# A nanobody against yecD, side chain by side chain

A glutamate sits on a loop of the isochorismatase family protein yecD from Actinomycetes, two residues from an aspartate. Together they form an acidic patch, which our starting nanobody meets with both its framework and its binding loops, the CDRs. All structures and outcomes here are computed by a model, and none has been measured in an experiment.

The target: MPDSPSPRSTGGETALVVIDVQHSYFEHPALAAHQAELTAAVVELLRAAHEAGRPVFLVRTEHARDRSTWTLNMLADGEGFAFPGTRQAALLDGVAAAAPDAVEVVKTRDSAFHGTGLAAELRGRGVDRLLLCGVSTHSCIVETATAAFALDFHAAIATDAIASEEPALAAAMLDFLRAEMRQPLLGQDEALTLLRTGLVPDRG

The starting nanobody: QLQLVESGGGLVQAGGSMRLSCAASRNTIDYYMGWHRQAPGKQRELVAKIRRGDTDYADSVKGRFTISRDNTKNTVYLQMNSLKVEDTAVYYCAAFLFPRRKYYWGQGTQVTVSS

Modelled complex:
């Protein structure tokens, strides 16, 4: 009888994972243009997750001033960002207030799983499905989604609550996630339904 | 591609002044434009940057250096006053859209401050 239960059990809990909704990223004009609508969509998801009792993870990028966390390109360029206590590191207004019980995760790489406790926190809560939102679609979202796949998490993408400064690349990468990783791309109503019910819409 | 060409470097005595210029090959209104420097044996560091009137300076140069730009000429300037020997470095013009992973760099211009 093979059945030590594992954190990968089917029919587990759904978590909302909000990635990098921070002032630093919205300094880029292409993201700034979407800031108000993205924030509204993210806050709506946060409220639905809270009302349904879903685990919520607020993921932020934060780098040390002493360069110890800097990526290779940051070291070559001689400039970091999102330092502790700065406006750059802070979540956009309203995000934290909409998630009073959220688990905060600090990362220094694109994937929210790389070098963090995220996988352990998710498994400790019986989570086997993620709904991802935040920025940027083509980088931190995709990198987190592919890591989730590799770690045996189901993942869905809230397409009205993501944004990218590289829209053509983002579209191509979302197609990859959907087609190869079988990760659903959910509009806002579908994402809200997932948070409220734990069920992914069947699209035939 | 965006190309950046620095000019204005050279030898100057401590306490002196120098102005660096950086000409861009096309419009950079949406970019951060700035100056970084690298002294021998040191890592590259930000000196000053500007975007749409917002400026930021390294602590070591505040009050002595001024960054400005002329968008009609696609040019950014670094006015360096009260120069010190420790300001000796290769100065690089940079352009980027933060938090973009890609910087555009000039070739660098040597600034040497003699005592």
């Amino acid at each position: 009888m093979p059945d030590s239960p594992s954190p990968r059990s089917t029919g587990g809990e759904t978590a909302l994972v909000v990635i990098d909704v921070q002032h630093s990223y919205f300094e880029h004009p292409a993201l700034a243009a979407h800031q108000a609508e993205l924030t509204a969509a993210v806050v709506e998801l946060l409220r639905a997750a809270h009302e349904a009792g879903r685990p919520v993870f607020l993921v932020r990028t934060e780098h040390a001033r002493d360069r110890s966390t800097w990526t290779l390109n940051m070291l070559a360029d001689g400039e970091g960002f999102a330092f502790p206590g700065t406006r750059q590191a802070a979540l956009l207004d309203g995000v934290a207030a909409a998630a009073p019980d959220a688990v905060e995760v600090v990362k220094t790489r694109d994937s929210a799983f790389h070098g963090t406790g995220l996988a352990a926190e998710l498994r400790g809560r019986g989570v086997d499905r993620l709904l991802l939102c935040g920025v940027s679609t083509h980088s931190c979202i995709v990198e987190t989604a592919t890591a989730a796949f590799a770690l045996d998490f189901h993942a869905a993408i809230a397409t009205d609550a993501i944004a990218s400064e590289e829209p053509a690349l983002a579209a191509a990468m979302l197609d990859f996630l959907r087609a190869e990783m079988r990760q659903p791309l959910l509009g806002q109503d579908e994402a809200l339904t997932l948070l409220r019910t734990g069920l992914v819409p069947d699209r035939g | 591609q965006l190309q950046l060409v620095e000019s204005g470097g050279g030898l100057v005595q401590a306490g002196g002044s120098m102005r660096l210029s950086c000409a861009a090959s096309r419009n950079t209104i949406d970019y951060y434009m700035g100056w970084h420097r690298q002294a021998p044996g040191k890592q590259r560091e930000l000196v000053a940057k500007i975007r749409r009137g917002d400026t930021d300076y390294a602590d070591s140069v505040k009050g002595r250096f001024t960054i400005s730009r002329d968008n009609t000429k696609n040019t950014v300037y670094l006015q360096m006053n009260s120069l010190k020997v420790e300001d000796t470095a290769v100065y690089y013009c940079a352009a980027f859209l933060f938090p973009r992973r890609k910087y555009y760099w000039g070739q660098g211009t040597q600034v040497t401050v003699s005592s």

Numbering is sequential along each chain and follows no antibody scheme. The patch is target E79 and D77, met by binder residues including K49, F96, Y103 and W105. The binder's CDR3 also reaches target F81 and a largely helical stretch from S24 to P29.

Each candidate is made from the best design so far, the baseline, and compared with it. Substitutions are always in the binder.

## CDR3 and its neighboring loops

What happens when the adjacent CDR3 arginines change, with R100→T and R101→Q? Predicted affinity falls sharply. Binder R100 lies against target E166 and forms a salt bridge with it, while R101 only grazes target N73 and D77. With neutral residues in their place, the model cannot dock the binder reliably. The lost charge pairing may matter, but the substitutions cannot be judged separately.

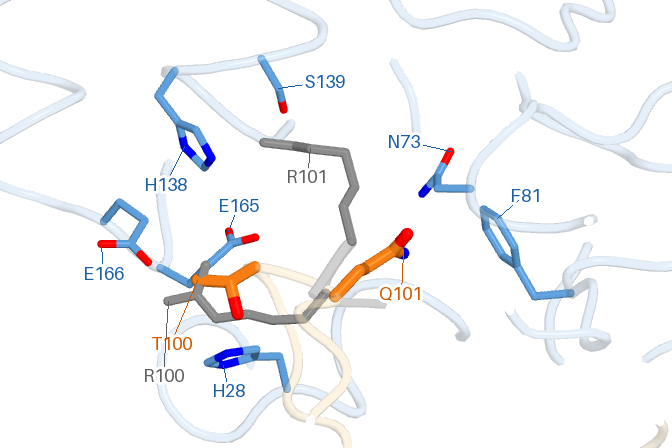
R100→T and R101→Q on the baseline's pose, with old side chains gray, new ones orange, and target residues including N73, E165 and E166 blue. These views use one predicted model apiece and draw its polar contacts as dashes; the discussion ignores those that don't recur across predictions.

How does R51→Y in CDR2 fare? The calculation strongly disfavors it. The arginine makes only glancing contact with target E27, yet the tyrosine version has no dependable placement. Attraction between opposite charges might contribute, though so faint a contact hardly explains so large an effect.

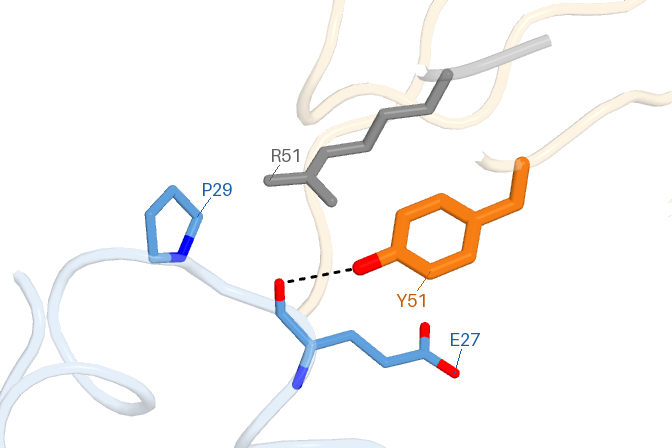
R51→Y beside target E27 and P29.

What does L97→D do in CDR3? It makes the nanobody much less likely to bind, by the model. Leucine rests against target H28, and with aspartate no convincing complex emerges. A short, charged side chain is costly to take out of water, which may make it a poor cover for the histidine ring.

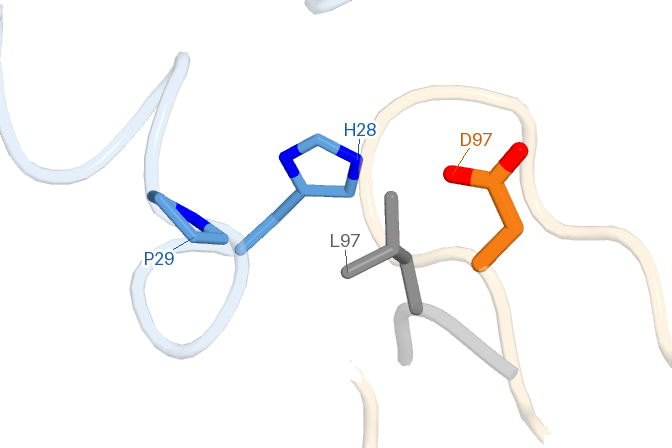
L97→D on the baseline's pose, with target H28 and P29.

## Around the acidic loop

What comes of pairing G53→D in CDR2 with F96→Y in CDR3? The candidate comes out far behind in the prediction. Binder G53 has no lasting contact with the target, whereas F96 lies against target E79. The new binding geometry is uncertain, and the cause could be the added charge, the lost flexibility of glycine or the extra hydroxyl.

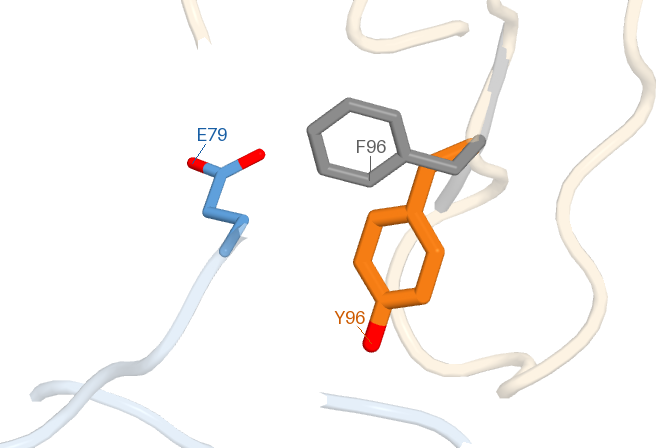
F96→Y on the baseline's pose, next to target E79.

And K49→D in CDR2 with Y103→I in CDR3? This pair underperforms badly in silico. Both original residues engage target E79, the lysine through a salt bridge and the tyrosine through a hydrogen bond, and the tyrosine also leans on target D77. The model no longer settles on a trustworthy arrangement. Aspartate would be expected to repel the patch, and isoleucine's side chain cannot form hydrogen bonds, so either could be responsible.

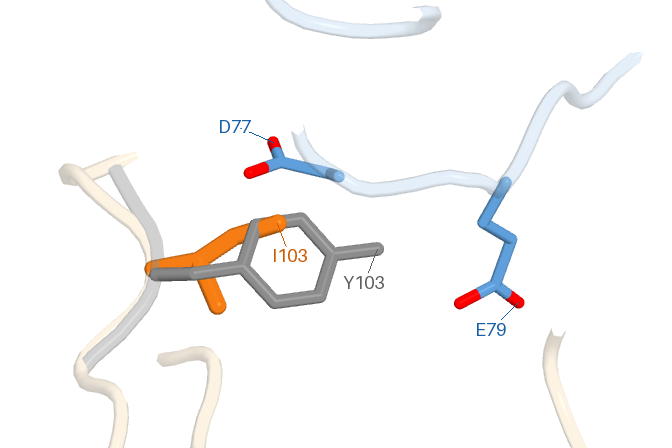
Y103→I on the baseline's pose, with target D77 and E79.

## The middle of CDR3, and CDR1

Where do R100→K and R101→G lead? Predicted affinity drops steeply. The baseline has binder R100 paired with target E166 and R101 skimming the surface, but the candidate cannot be placed with confidence. A positive charge at 100 is evidently not enough in this combination. Lysine's different shape might be at fault, or glycine might loosen the loop.

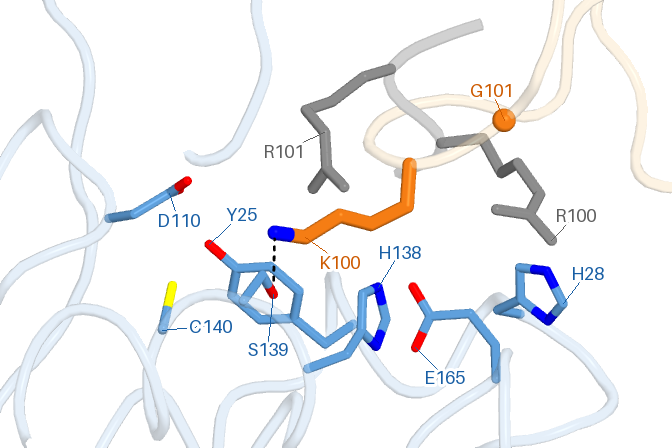
R100→K and R101→G among target Y25, H28, D110, H138 and E165.

What is the effect of D30→Y in CDR1? It is heavily disfavored by the calculation. The small aspartate sits against target P29, and with tyrosine the binder's position is unresolved. Aromatic rings often stack well on proline, so the contacts offer no clear reason. The starting design remains the baseline.

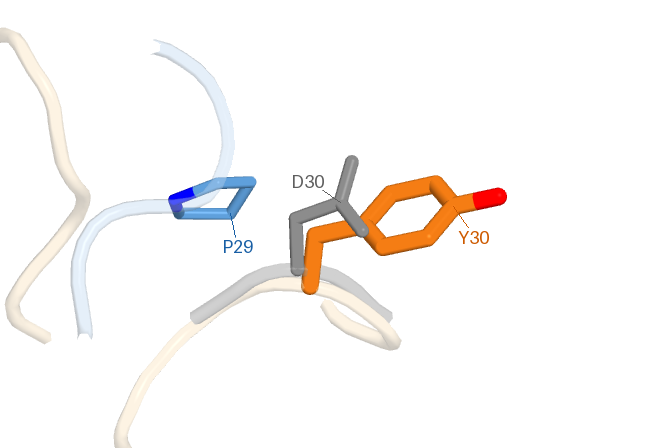
D30→Y on the baseline's pose, beside target P29.

## CDR3, from the acidic loop to the helical stretch

How does the model treat Y103→K? Predicted affinity rises, and this candidate becomes the baseline. Tyrosine lies against target D77 and hydrogen-bonds to target E79. Lysine keeps that packing and forms salt bridges with both acids, which suggests that a flexible, positive side chain suits this patch.

The binder also shifts. Its L97 now reaches target P29, its F98 meets target Y25, and its P99 moves from target Y25 to F81. Binder R100 gives up its salt bridge to target E166.

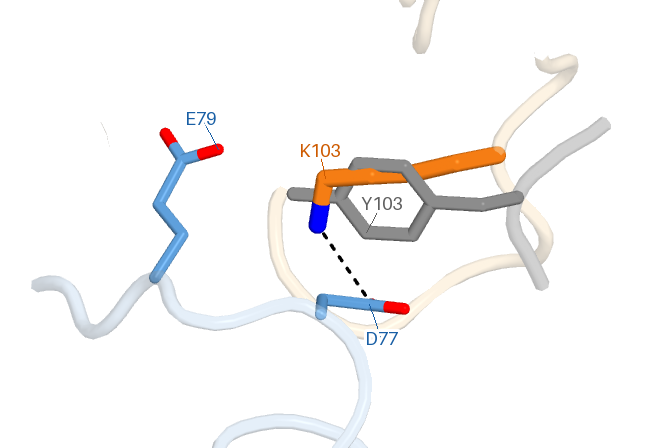
Y103→K with target D77 and E79.

What does L97→S do to the new baseline? The candidate falls far behind in the prediction. Leucine covers target H28 and P29, while serine merely brushes H28. Elsewhere, binder R51 comes away from target E27, binder P99 leaves target F81, and binder R100 loses the salt bridge it makes with target D110 in this baseline. Together with the aspartate result, this suggests that leucine's nonpolar bulk helps seat the loop.

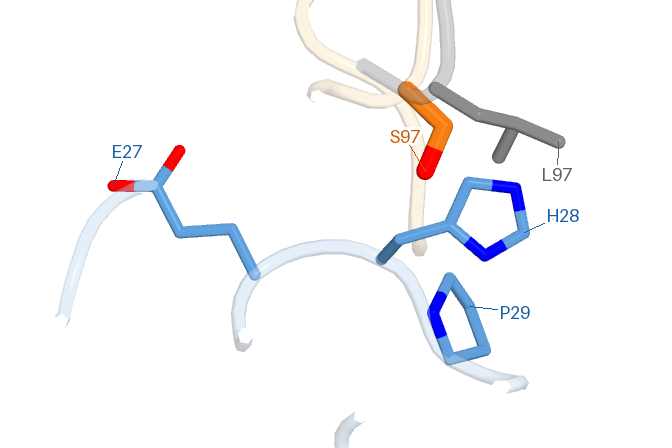
L97→S near target E27, H28 and P29.

What if F98→P accompanies R100→S? The nanobody is less likely to bind, by the model. In the baseline, binder F98 rests on target Y25 and H28. Binder R100 pairs with target D110, lies against target F81 and makes a backbone hydrogen bond to target N73. The candidate docks differently, with its proline against target E79 and F81 and its serine hydrogen-bonded to target E165. These new contacts apparently do not repay the loss of the old ones.

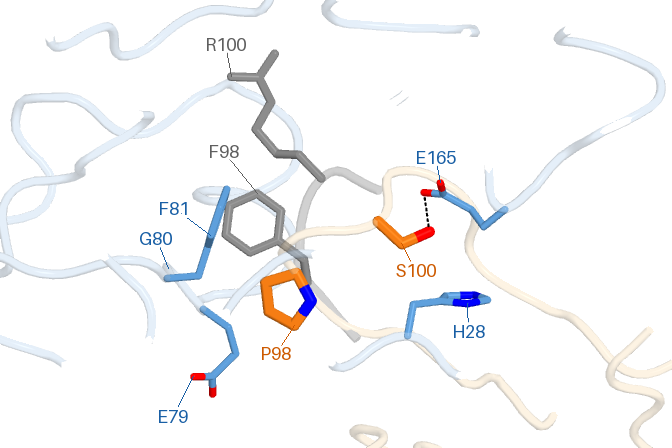
F98→P and R100→S, with the old binder laid onto the new pose near target H28, E79, F81 and E165.

How do P99→W and K103→H perform together? They underperform in silico. Tryptophan keeps proline's contact with target F81 and adds target S24. Histidine still touches target D77 and E79 but lacks lysine's salt bridges, as expected of a mostly neutral side chain. Packing is also lost between binder R44, L97 and R100 and target D77, H28 and F81, respectively. The missing charge is a plausible cause, though tryptophan may share the blame.

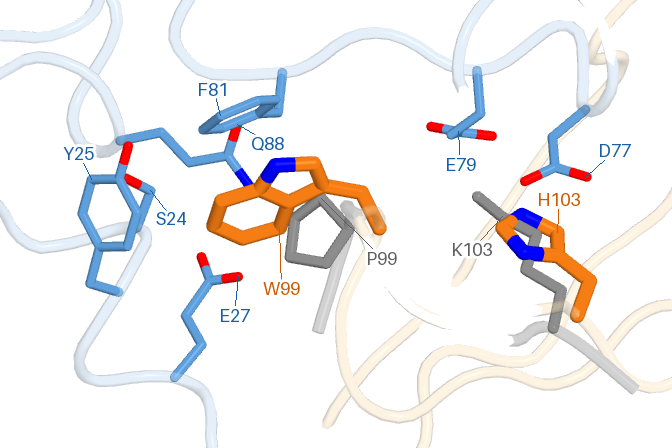
P99→W and K103→H with target S24, D77, E79 and F81.

What about Y32→V in CDR1 alongside F98→I? Predicted affinity falls. Binder Y32 lies against target E27 and hydrogen-bonds to it, while F98 meets target Y25 and H28. With both rings gone, the binder takes a different position, with valine on target E79 and isoleucine on target E79 and F81. One or both rings may help orient this baseline toward the helical stretch.

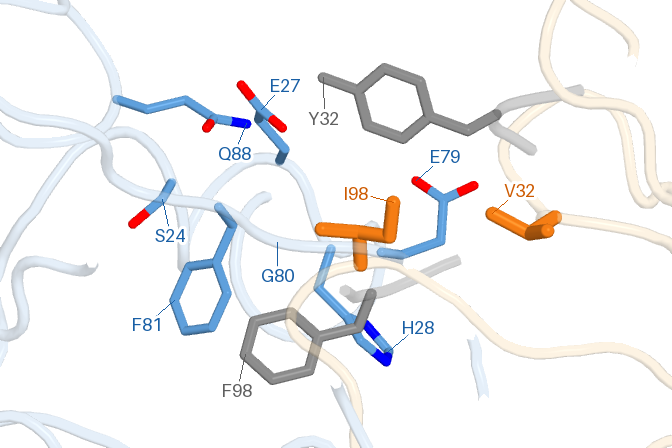
Y32→V and F98→I with target E27, H28, E79 and F81.

What follows from introducing two tyrosines, K49→Y and L97→Y? The calculation disfavors the pair by a wide margin. The substitutions remove the lysine that pairs with target E79 and the leucine that covers target H28 and P29, and no reliable complex is predicted. Lost charge, excess bulk or both could explain it.

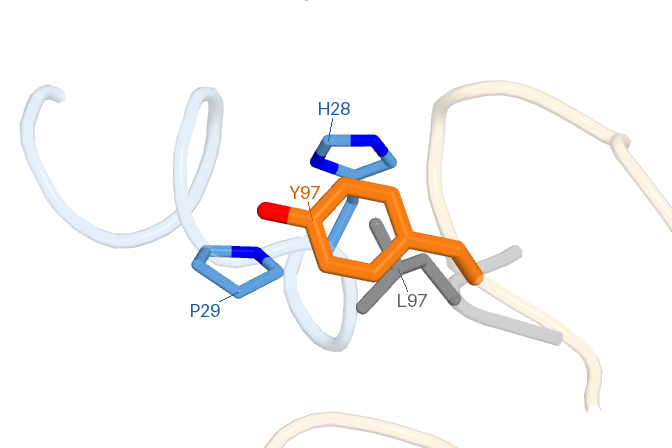
L97→Y on the baseline's pose, with target H28 and P29.

## The CDR3 tip and the target's aromatic residues

Where does the prediction put D54→E in CDR2 with R101→T in CDR3? The pair comes out ahead, and both substitutions join K103 in the baseline. Neither acid at binder position 54 makes a consistent target contact. Binder R101, which by now lies against target E166 in a salt bridge, gives way to a threonine that just skims target H28 and E165. Binder Q43 also loses contact with target R67, and binder R100 with target F81. The contacts do not explain the gain, and neither substitution can take the credit alone.

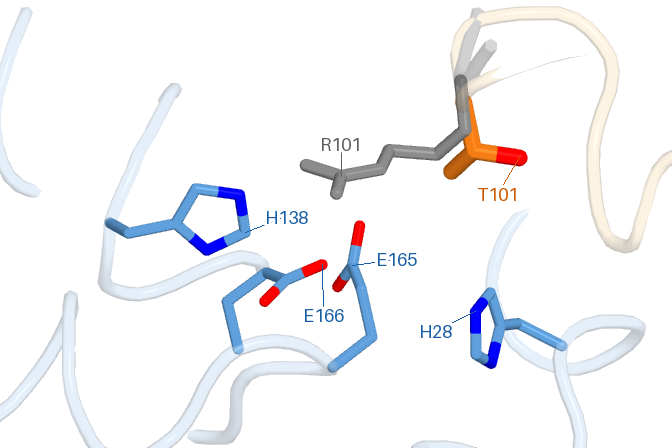
R101→T near target H28, H138, E165 and E166.

What does F98→P do on its own? It lowers predicted affinity. Phenylalanine spreads across target S24, Y25, H28 and F81, whereas proline meets target E27 instead. Binder Q43 regains target R67 and binder P99 picks up target Y25, without making up the difference. A second consecutive proline may constrain the loop awkwardly.

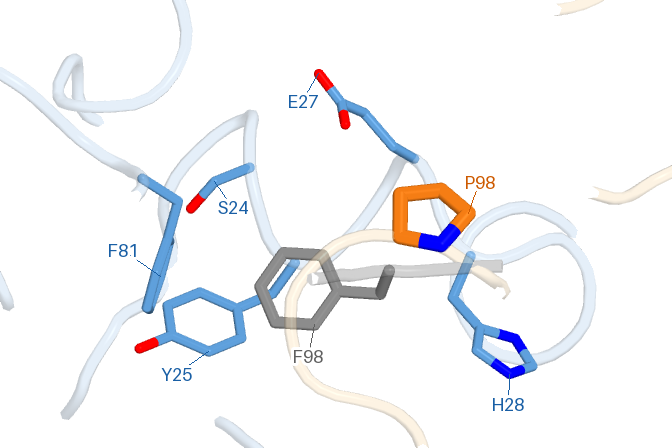
F98→P with target S24, Y25, E27, H28 and F81.

How does R100→W compare with the baseline? It is far less likely to bind, by the model. Tryptophan trades arginine's salt bridge with target D110 for packing against target Y25 and F81. Binder P99 gains contact with target E79, but the other loops slip: binder D30 leaves target P29, Y32 stops packing against target E27, and R51 loses its hydrogen bond to that glutamate's backbone. The large ring may displace the binder as well as removing a useful charge.

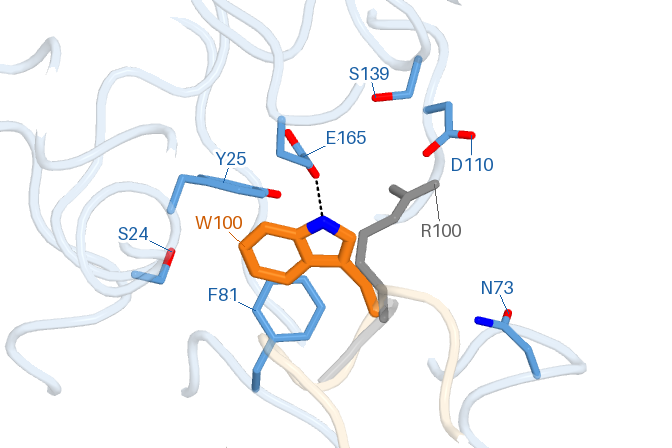
R100→W among target Y25, N73, F81 and D110.

What changes with P99→Y? The prediction is essentially level, so the baseline keeps its proline. Tyrosine preserves the contact with target F81, adds packing against target E79 and Q88, and hydrogen-bonds to Q88. The extra contacts bring no evident benefit, perhaps because they come at the cost of proline's rigidity.

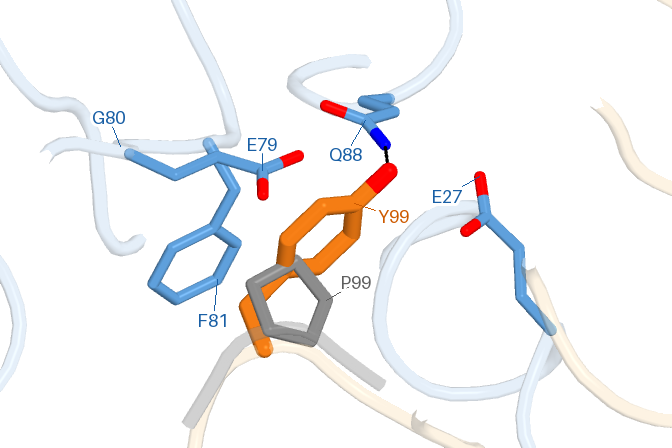
P99→Y beside target E79, F81 and Q88.

What is the result of F98→S? It outperforms the baseline in silico and is carried forward. Of phenylalanine's contacts with target S24, Y25, H28 and F81, serine keeps only H28. Its neighbors gain, however: binder R100 now lies against target Y25 and F81, and binder T101 against target H28. A small residue may give them room to settle, provided it leaves the backbone freer than proline does.

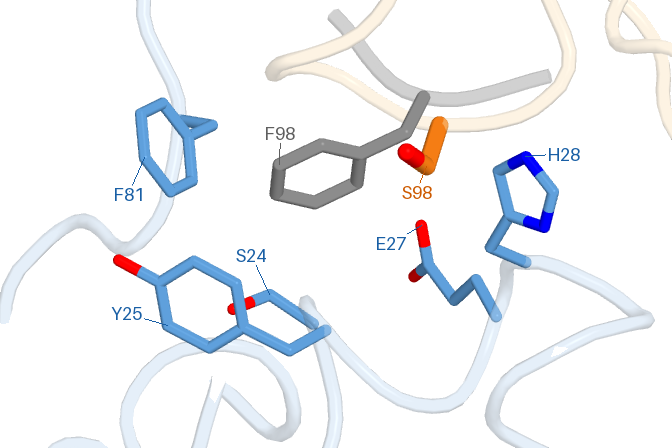
F98→S with target S24, Y25, E27, H28 and F81.

## The whole interface

The best design overall carries D54→E, F98→S, R101→T and Y103→K. It comes out far ahead of the start in the prediction, and the model is confident of its interface.

Its sequence: QLQLVESGGGLVQAGGSMRLSCAASRNTIDYYMGWHRQAPGKQRELVAKIRRGETDYADSVKGRFTISRDNTKNTVYLQMNSLKVEDTAVYYCAAFLSPRTKKYWGQGTQVTVSS

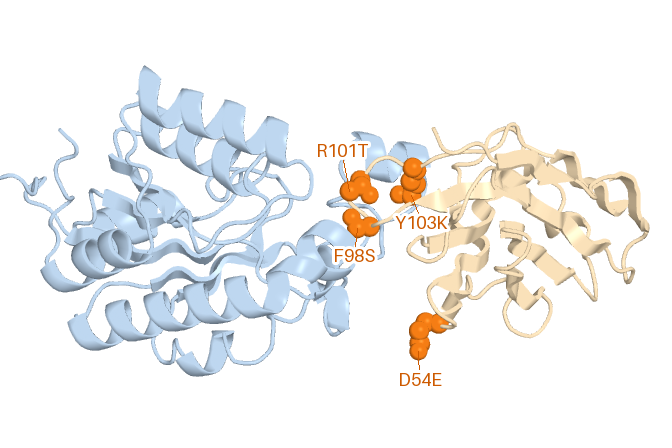
The final complex, with the target pale blue, the binder pale orange and the side chains that differ from the start as orange spheres.

At the target's acidic loop, the predictions favor positive side chains. In the final model, binder K49 pairs with target E79 and binder K103 with target D77, surrounded by packing from binder L46, F96 and W105. The evidence is cleanest for lysine at 103, since K49 is only ever replaced alongside another substitution.

Along the helical stretch, they favor keeping leucine at binder position 97 over target H28 and P29, and avoiding small polar or acidic replacements. Binder D30 sits on target P29, and binder Y32 and R51 hydrogen-bond to target E27. Tyrosine is strongly disfavored at both 30 and 51.

At the CDR3 tip, they favor arginine at 100, which can pair with target D110 while lying against target Y25 and F81. Every candidate that replaces it comes out behind, though only tryptophan is tested alone. Position 99 accepts proline or tyrosine, and threonine at 101 is supported only in company with glutamate at 54. At 98, the calculation disfavors proline and prefers a small serine to the more broadly packed phenylalanine.